Client: One isoleucine on a strand of my target, a FeoA domain protein from Clostridia, lies where the framework, CDR2 and CDR3 of my nanobody converge.

The target sequence is: MEKRKVLSKVEIGNLGKVLDINCEGDDRRRFLDLGVVKGTKIKPVLISPLGDPRAYEIRGSIIAFRKEDADKIEVFEV

The starting nanobody is: QLQLVESGGGLVQPGGSLRLSCEASGFTFSSYAFGWYRQAPGKQRELVAFILPDGTAFYADSVKGRFTISRDNAKNTVYLQMNSLRPEDTAIYYCATFAKPPDYGIYKLVYWGKGTPVTVSS

Here is the predicted structure of the unmutated complex.
């Protein structure tokens, strides 16, 4: 089972620990401002009816990411 | 002052339906996100449905296809339509509201109500 993957491929309910952010410029700054840095724990918890976007729990808060954004975040699935 | 009042819970047979309501007051309803949590005896509280200000809805896998969250901004009310209920859906259901902080798109839990009990039993 592959444990190193992009955040969009983490199964609902499983924890992803951030390894890297694969984007530059304003998008990278946006993720950093959200607190998405190496070591951050993010968990997909809910899904929209069409399968995208998904809602993620980060530090007790909820954020929605579309697949395009979640694909930029590399994690280790725990 | 901020208030969330849940209603619509009760006793229902497996396969039945219930519609929960959450009437909100004391804040600008249309700018907040809302969720429904549930907590069964001896279990952790879990978020089962979440709705953004624009109406975009999200569901836990365990309820997807059976539950529908909706909002009526004119009535300051959030609903949870629960269909095809199972005994494992038995819990106290809590309406919760989430405010967006001024600096970006994370929704933080601000308040939740006292809950409405739902029992699914033969």
């Amino acid at each position: 089972m592959e444990k190193r993957k992009v955040l969009s491929k983490v199964e609902i309910g499983n924890l992803g620990k951030v390894l890297d952010i694969n984007c530059e410029g304003d998008d990278r700054r946006r993720f950093l401002d959200l607190g998405v840095v190496k070591g951050t724990k993010i968990k997909p918890v809910l899904i929209s009816p069409l399968g995208d976007p998904r809602a993620y729990e980060i530090r007790g808060s909820i954020i929605a990411f579309r697949k395009e954004d979640a694909d930029k975040i590399e994690v280790f699935e725990v | 002052q901020l208030q969330l009042v849940e209603s619509g819970g009760g006793l229902v047979q497996p396969g039945g339906s219930l519609r929960l309501s959450c009437e909100a007051s004391g804040f600008t309803f249309s700018s907040y996100a809302f969720g429904w949590y549930r907590q069964a005896p001896g279990k952790q509280r879990e978020l089962v449905a979440f709705i953004l200000p624009d109406g975009t809805a999200f569901y836990a896998d365990s309820v997807k296809g059976r539950f529908t969250i909706s909002r009526d901004n004119a009535k300051n009310t959030v609903y949870l339509q629960m269909n095809s209920l199972r005994p494992e859906d038995t819990a106290i259901y809590y309406c919760a509201t989430f405010a967006k902080p001024p600096d970006y798109g994370i929704y933080k839990l601000v308040y939740w109500g006292k809950g409405t009990p739902v029992t699914v039993s033969s």

Consultant: That is target I62. Numbering runs sequentially along each chain, with no antibody scheme. Every structure here is computed, and every verdict on binding is predicted from the modeled interface, not measured.

Client: In the binder's CDR3, Y107 makes a backbone-to-backbone hydrogen bond with target I62. What does Y107W do?

Consultant: The predicted effect is neutral, so the starting design remains the current lead. Tryptophan keeps the bond, which needs no particular side chain, and adds packing against I62 without evident benefit.

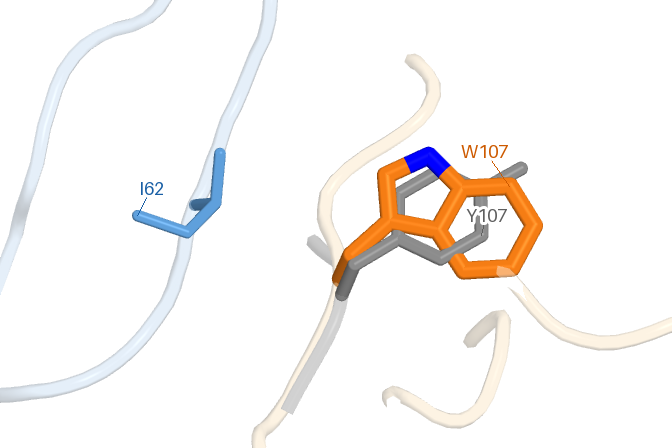
Y107W beside target I62, with the old side chain gray, the new one orange and the target blue. In every panel, a dashed line is a polar contact in that particular model; the discussion ignores those that don't recur across predictions.

Client: Binder Y59, in CDR2, pairs its backbone with target I47 and rests against P49. What about Y59W?

Consultant: That mutant is predicted to destabilize the complex. Tryptophan retains both interactions and also packs against I47, so the contacts don't explain the loss.

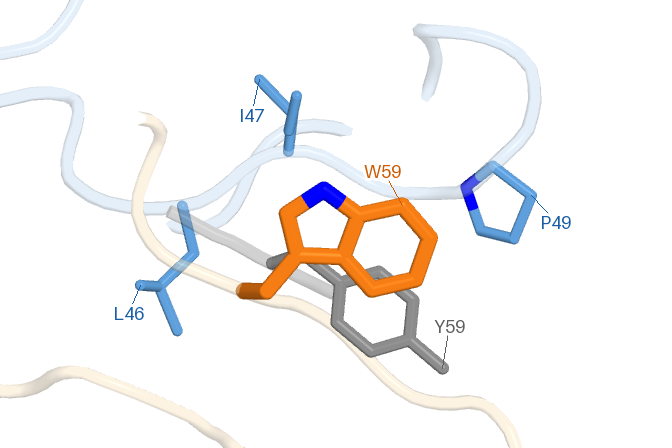
Y59W with target L46, I47 and P49.

Client: Its neighbor F58 nestles among target L46, I47, S48, P53, R54, A55 and A64. How does F58N fare?

Consultant: The predicted effect is strongly negative, and no reliable binding arrangement emerges. A small polar amide probably cannot replace a phenyl ring on this largely nonpolar patch.

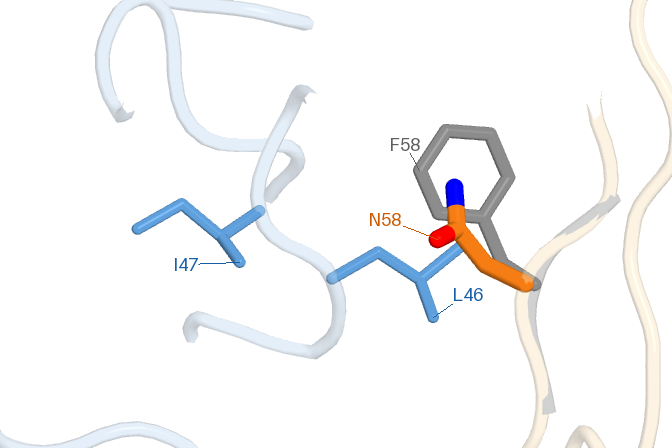
F58N near target L46 and I47, with the old binder overlaid on the new pose.

Client: And Y59M+Y104R+Y107I? Besides the tyrosines bonded to target I47 and I62, it replaces CDR3's Y104, which touches target R30 and L34.

Consultant: This is predicted to destabilize the complex greatly. The binder's placement becomes uncertain, and no single substitution can take the blame.

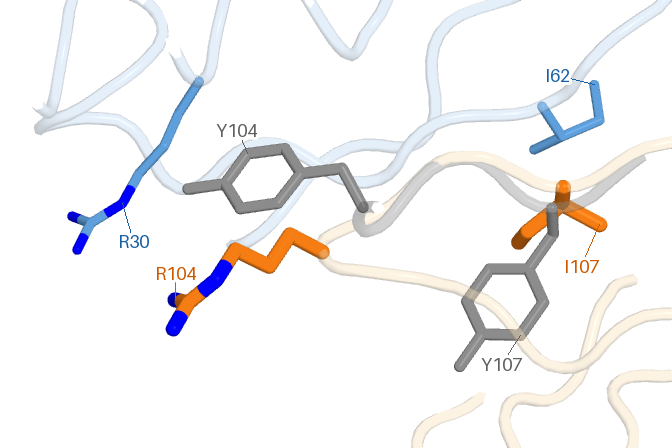
Y104R and Y107I near target R30 and I62, with the old binder overlaid on the new pose.

Client: What about Y59I alone, at the binder position that meets target I47 and P49?

Consultant: Its predicted effect is negative, with no dependable pose to inspect. Isoleucine branches close to the backbone, which may suit this spot poorly.

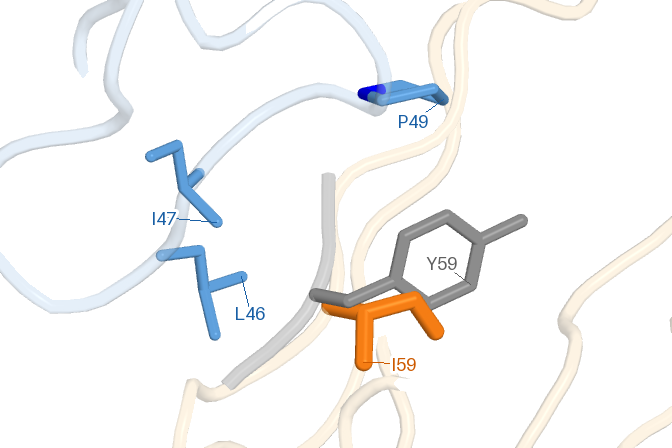
Y59I with target L46, I47 and P49.

Client: Y107F removes the hydroxyl from the residue bonded to target I62. Does that matter?

Consultant: Predicted stability is about the same. The backbone bond survives, although binder Y104 loses touch with target R30. The hydroxyl appears dispensable.

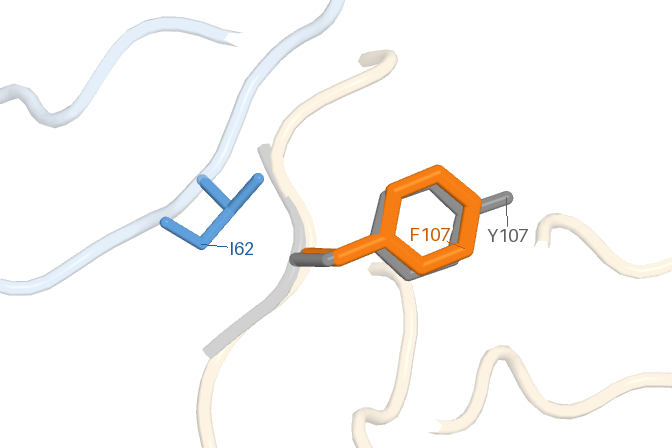
Y107F beside target I62.

Client: Binder F50 in CDR2 lies against target L46 and I62, Y59 meets I47 and P49, and F98 in CDR3 touches I62. What happens with F50M+Y59M+F98M?

Consultant: The prediction hardly moves, so the starting design still leads. M50 touches only I62, M59 keeps just the backbone bond, and M98 has no lasting contact. Binder Y107 gains packing with I62, while Y104 leaves target R30 and L34. Flexible, nonpolar methionines seem tolerable here as a set.

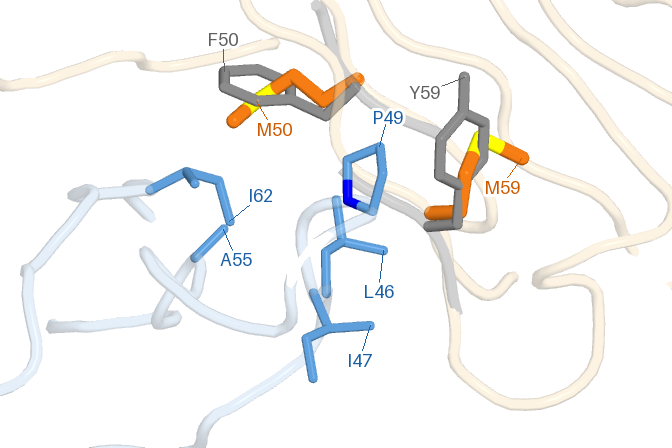
F50M and Y59M with target L46, I47, P49, A55 and I62.

Client: In CDR3, Y104 touches target R30 and L34, Y107 bonds to I62, and L109 has no steady partner. What of Y104L+Y107W+L109R?

Consultant: Together they are predicted to stabilize the complex, and this mutant becomes the current lead. L104 contacts D33 on a target helix, W107 both bonds and packs with I62, and R109 grazes target G60. Y107W alone is neutral, so the gain probably involves the other substitutions or the combination.

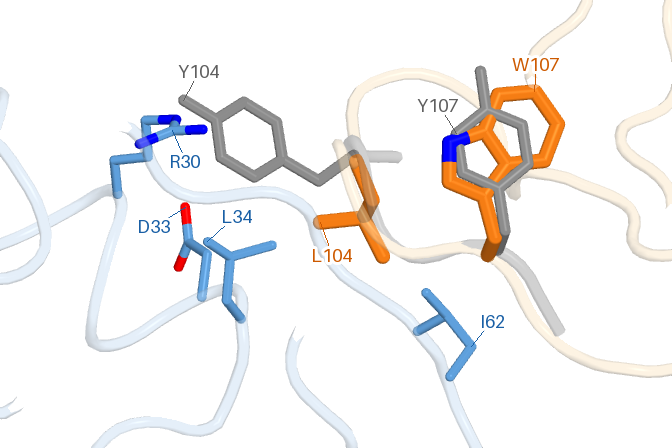
Y104L and Y107W with target R30, D33, L34 and I62.

Client: Binder T56 in CDR2 makes no persistent contact. What does T56L do to the current lead?

Consultant: The predicted effect is positive, and L56 is carried forward. Leucine reaches P53 in a target loop, plausibly extending the nonpolar contact around binder F58.

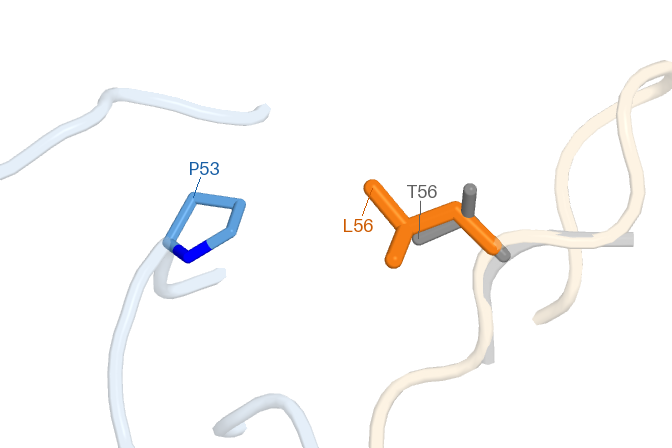
T56L beside target P53.

Client: In this background, how does Y59W behave, given that the tyrosine still meets target I47 and P49?

Consultant: Again it is predicted to destabilize the complex. Tryptophan keeps those contacts and adds packing with I47, but binder framework residue D61 loses target I12. The larger ring may be awkward to accommodate.

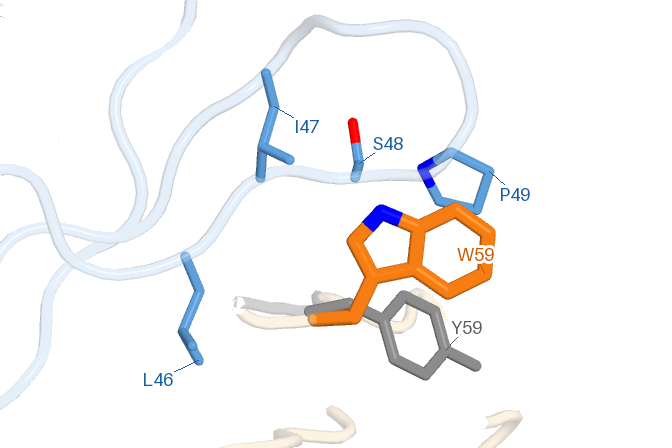
Y59W with target L46, I47, S48 and P49.

Client: Binder W107 has both a backbone bond and packing with target I62. What about W107M?

Consultant: The effect is predicted to be negative. Methionine holds no steady contact, and framework residues D61 and K64 lose target I12 and I47, respectively. Since tyrosine, phenylalanine and tryptophan all preserve the bond, an aromatic ring may help position this backbone.

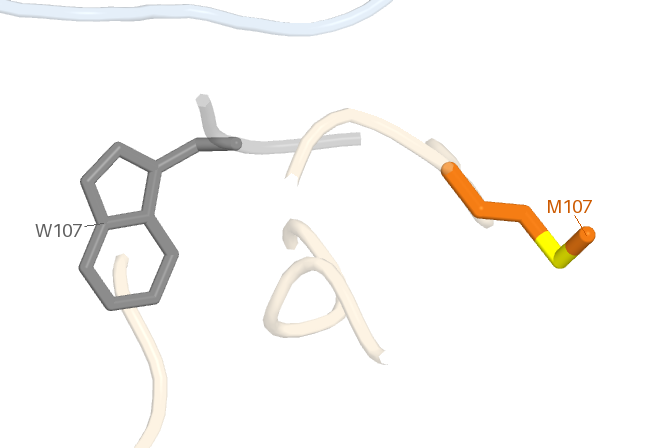
W107M, with the old binder overlaid on the new pose and no target residue near enough to draw.

Client: Next door in CDR3, I106 sits against target L34, S61 and I63. How does I106R come out?

Consultant: It is predicted to stabilize the complex and joins the current lead. Arginine hydrogen-bonds to the backbone of target L34 and lies along I58, R59, S61 and I63. Its long stem probably preserves nonpolar packing while its tip reaches a carbonyl. That apparently outweighs the nearby positive charge of R59 and a lost contact between binder L47 and target I62.

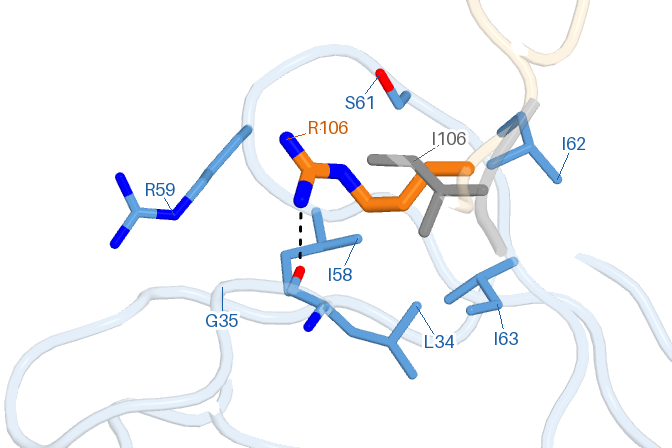
I106R with target L34, G35, I58, R59, S61, I62 and I63.

Client: Consider F50L+F58W+G105W. Binder F50 touches target L46 and I62, F58 covers the patch around A55, and G105 in CDR3 just brushes L34 and I63.

Consultant: A large destabilization is predicted. L50 keeps only L46, W58 retains the phenylalanine's partners, and W105 presses against target L34, I63 and F65. Elsewhere, binder K64, R106 and W107 lose packing with I47, I58 and I62, respectively. Added bulk may disturb the fit, but the substitutions' effects can't be separated.

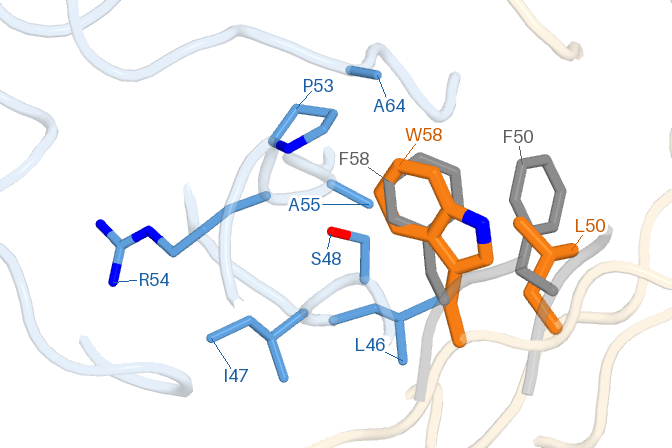
F58W and F50L with target L46, I47, S48, P53, R54, A55 and A64.

Client: What about A99K+L104Y+W107Y in CDR3? A99 has no regular contact, L104 now only skims target D33, L34 and S61, and W107 holds I62.

Consultant: The predicted effect is negative. K99 finds no partner, Y104 skims D33 and L34, Y107 keeps both interactions with I62, and binder R106 gains packing with L34. These small shifts offer no clear explanation.

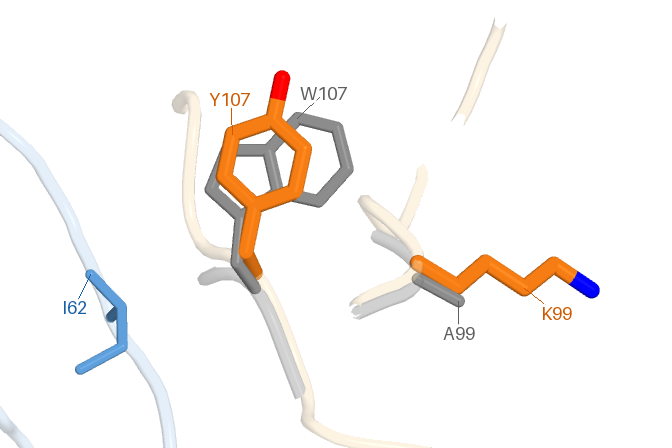
W107Y and A99K, shown with target I62.

Client: Binder K108, also in CDR3, makes only glancing contact with target S61. What does K108Y do?

Consultant: This mutant is predicted to destabilize the complex. Tyrosine gains a backbone-to-backbone bond and packing with target A64, but the binder sits differently, so those contacts may come at the expense of a better overall fit.

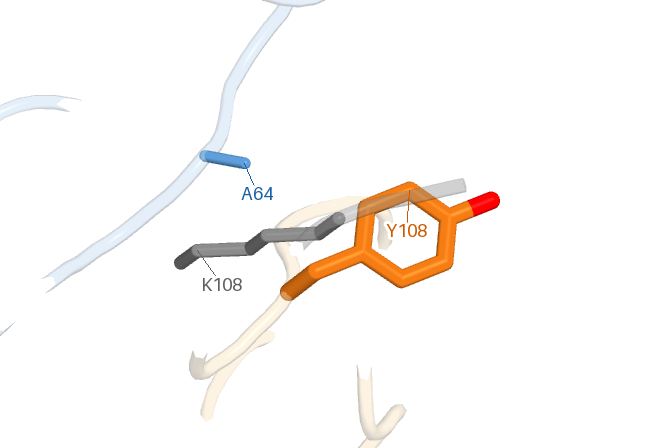
K108Y beside target A64, with the old binder overlaid on the new pose.

Client: Binder R109 has no steady contact in the current lead. What if R109L restores the leucine?

Consultant: Essentially no change is predicted, and R109 stays. Leucine also lacks a partner, which suggests the arginine contributes little to the earlier combined gain.

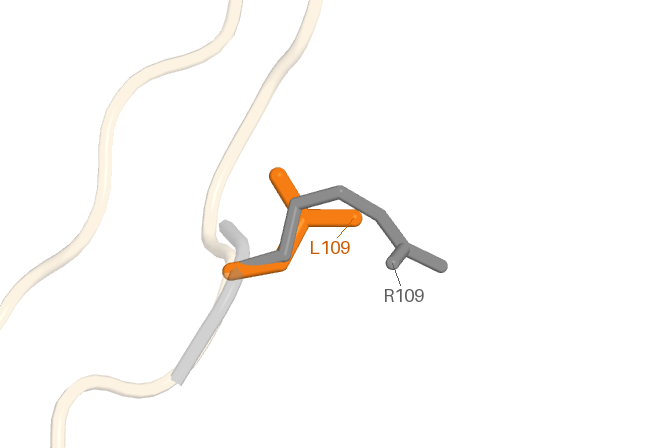
R109L, with no target residue near enough to draw.

Client: And G105I, where the binder's glycine lightly touches target L34 and I63?

Consultant: The predicted effect is strongly negative. Isoleucine packs against both, binder L47 regains target I62, and R106 trades packing with target I58 for L34. Despite the added contact, the loop probably needs glycine's small size or backbone freedom, which would also fit the mutant containing G105W.

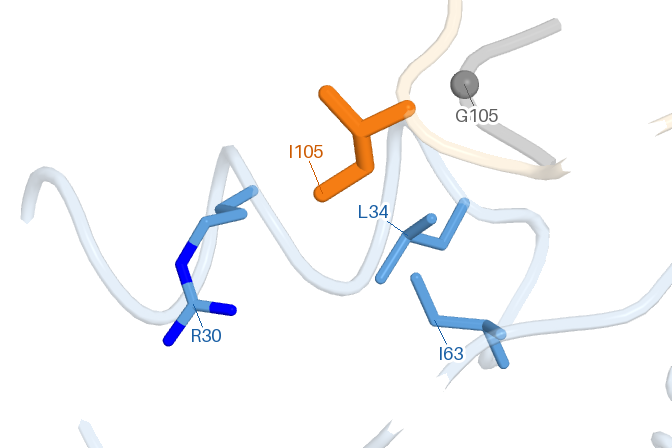
G105I with target R30, L34 and I63.

Client: Binder A57 in CDR2 sits at the fringe of target S48 and P49. How does A57K fare?

Consultant: It is predicted to be neutral, so A57 remains. Lysine only brushes target I47, S48 and P49, and its charge may simply stay in solvent.

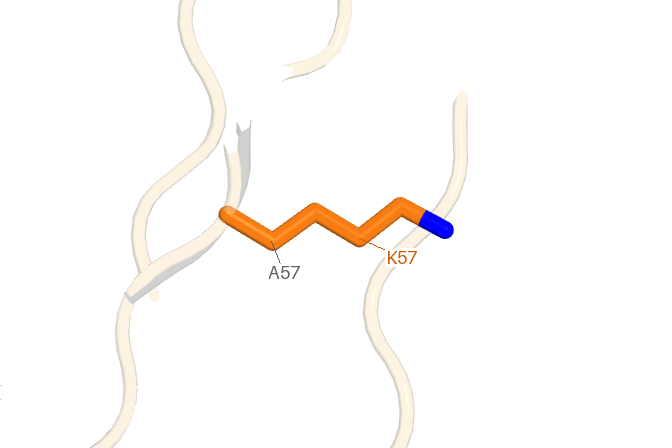
A57K, with no target residue within drawing range.

Client: What does F58S do, replacing the binder ring that spans target L46 to S48, P53 to A55, and A64?

Consultant: It is predicted to destabilize the complex severely, leaving no trustworthy pose. As with asparagine, a small polar side chain probably leaves the nonpolar patch uncovered.

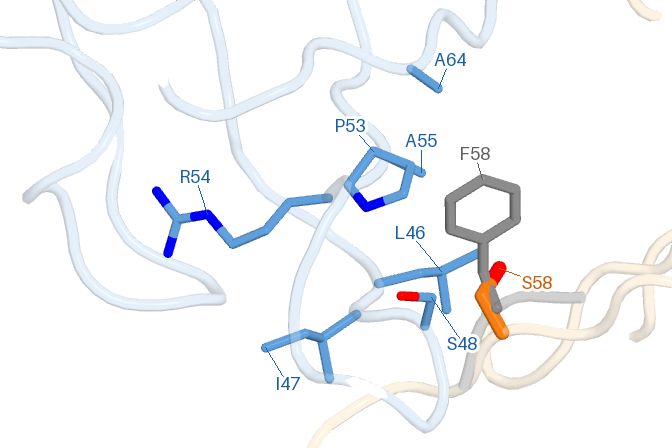
F58S with target L46, I47, S48, P53, R54, A55 and A64.

Client: Which design comes out best overall?

Consultant: The one carrying T56L+Y104L+I106R+Y107W+L109R. It is predicted to form a far more stable complex than the starting design, and its interface is modeled with confidence.

Its sequence is: QLQLVESGGGLVQPGGSLRLSCEASGFTFSSYAFGWYRQAPGKQRELVAFILPDGLAFYADSVKGRFTISRDNAKNTVYLQMNSLRPEDTAIYYCATFAKPPDLGRWKRVYWGKGTPVTVSS

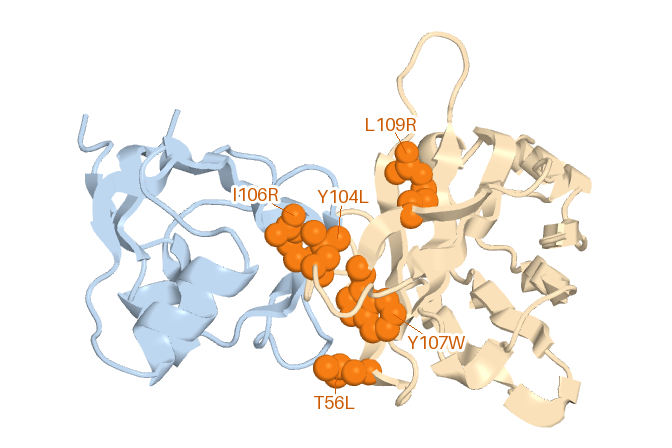
The whole final complex, with the target pale blue, the binder pale orange and side chains that differ from the start as orange spheres.

Client: So what does this target want from a binder?

Consultant: The predictions favor nonpolar cover for its strands, secured by backbone bonds from binder position 59 to target I47 and from position 107 to target I62. In CDR2, they favor phenylalanine at 58, leucine at 56 and tyrosine at 59, though methionine at 59 is tolerated in one combination. Binder F50 and F98 flank target I62 and seem less exacting, while framework L47, D61 and K64 add supporting contacts.

In CDR3, they favor glycine at 105, an arginine at 106 that reaches the backbone of target L34, and an aromatic ring at 107. Leucine at 104 may help, but no mutant isolates it. They argue against small polar residues at 58, tryptophan or isoleucine at 59, bulk at 105, methionine at 107 and tyrosine at 108, even where those add contacts.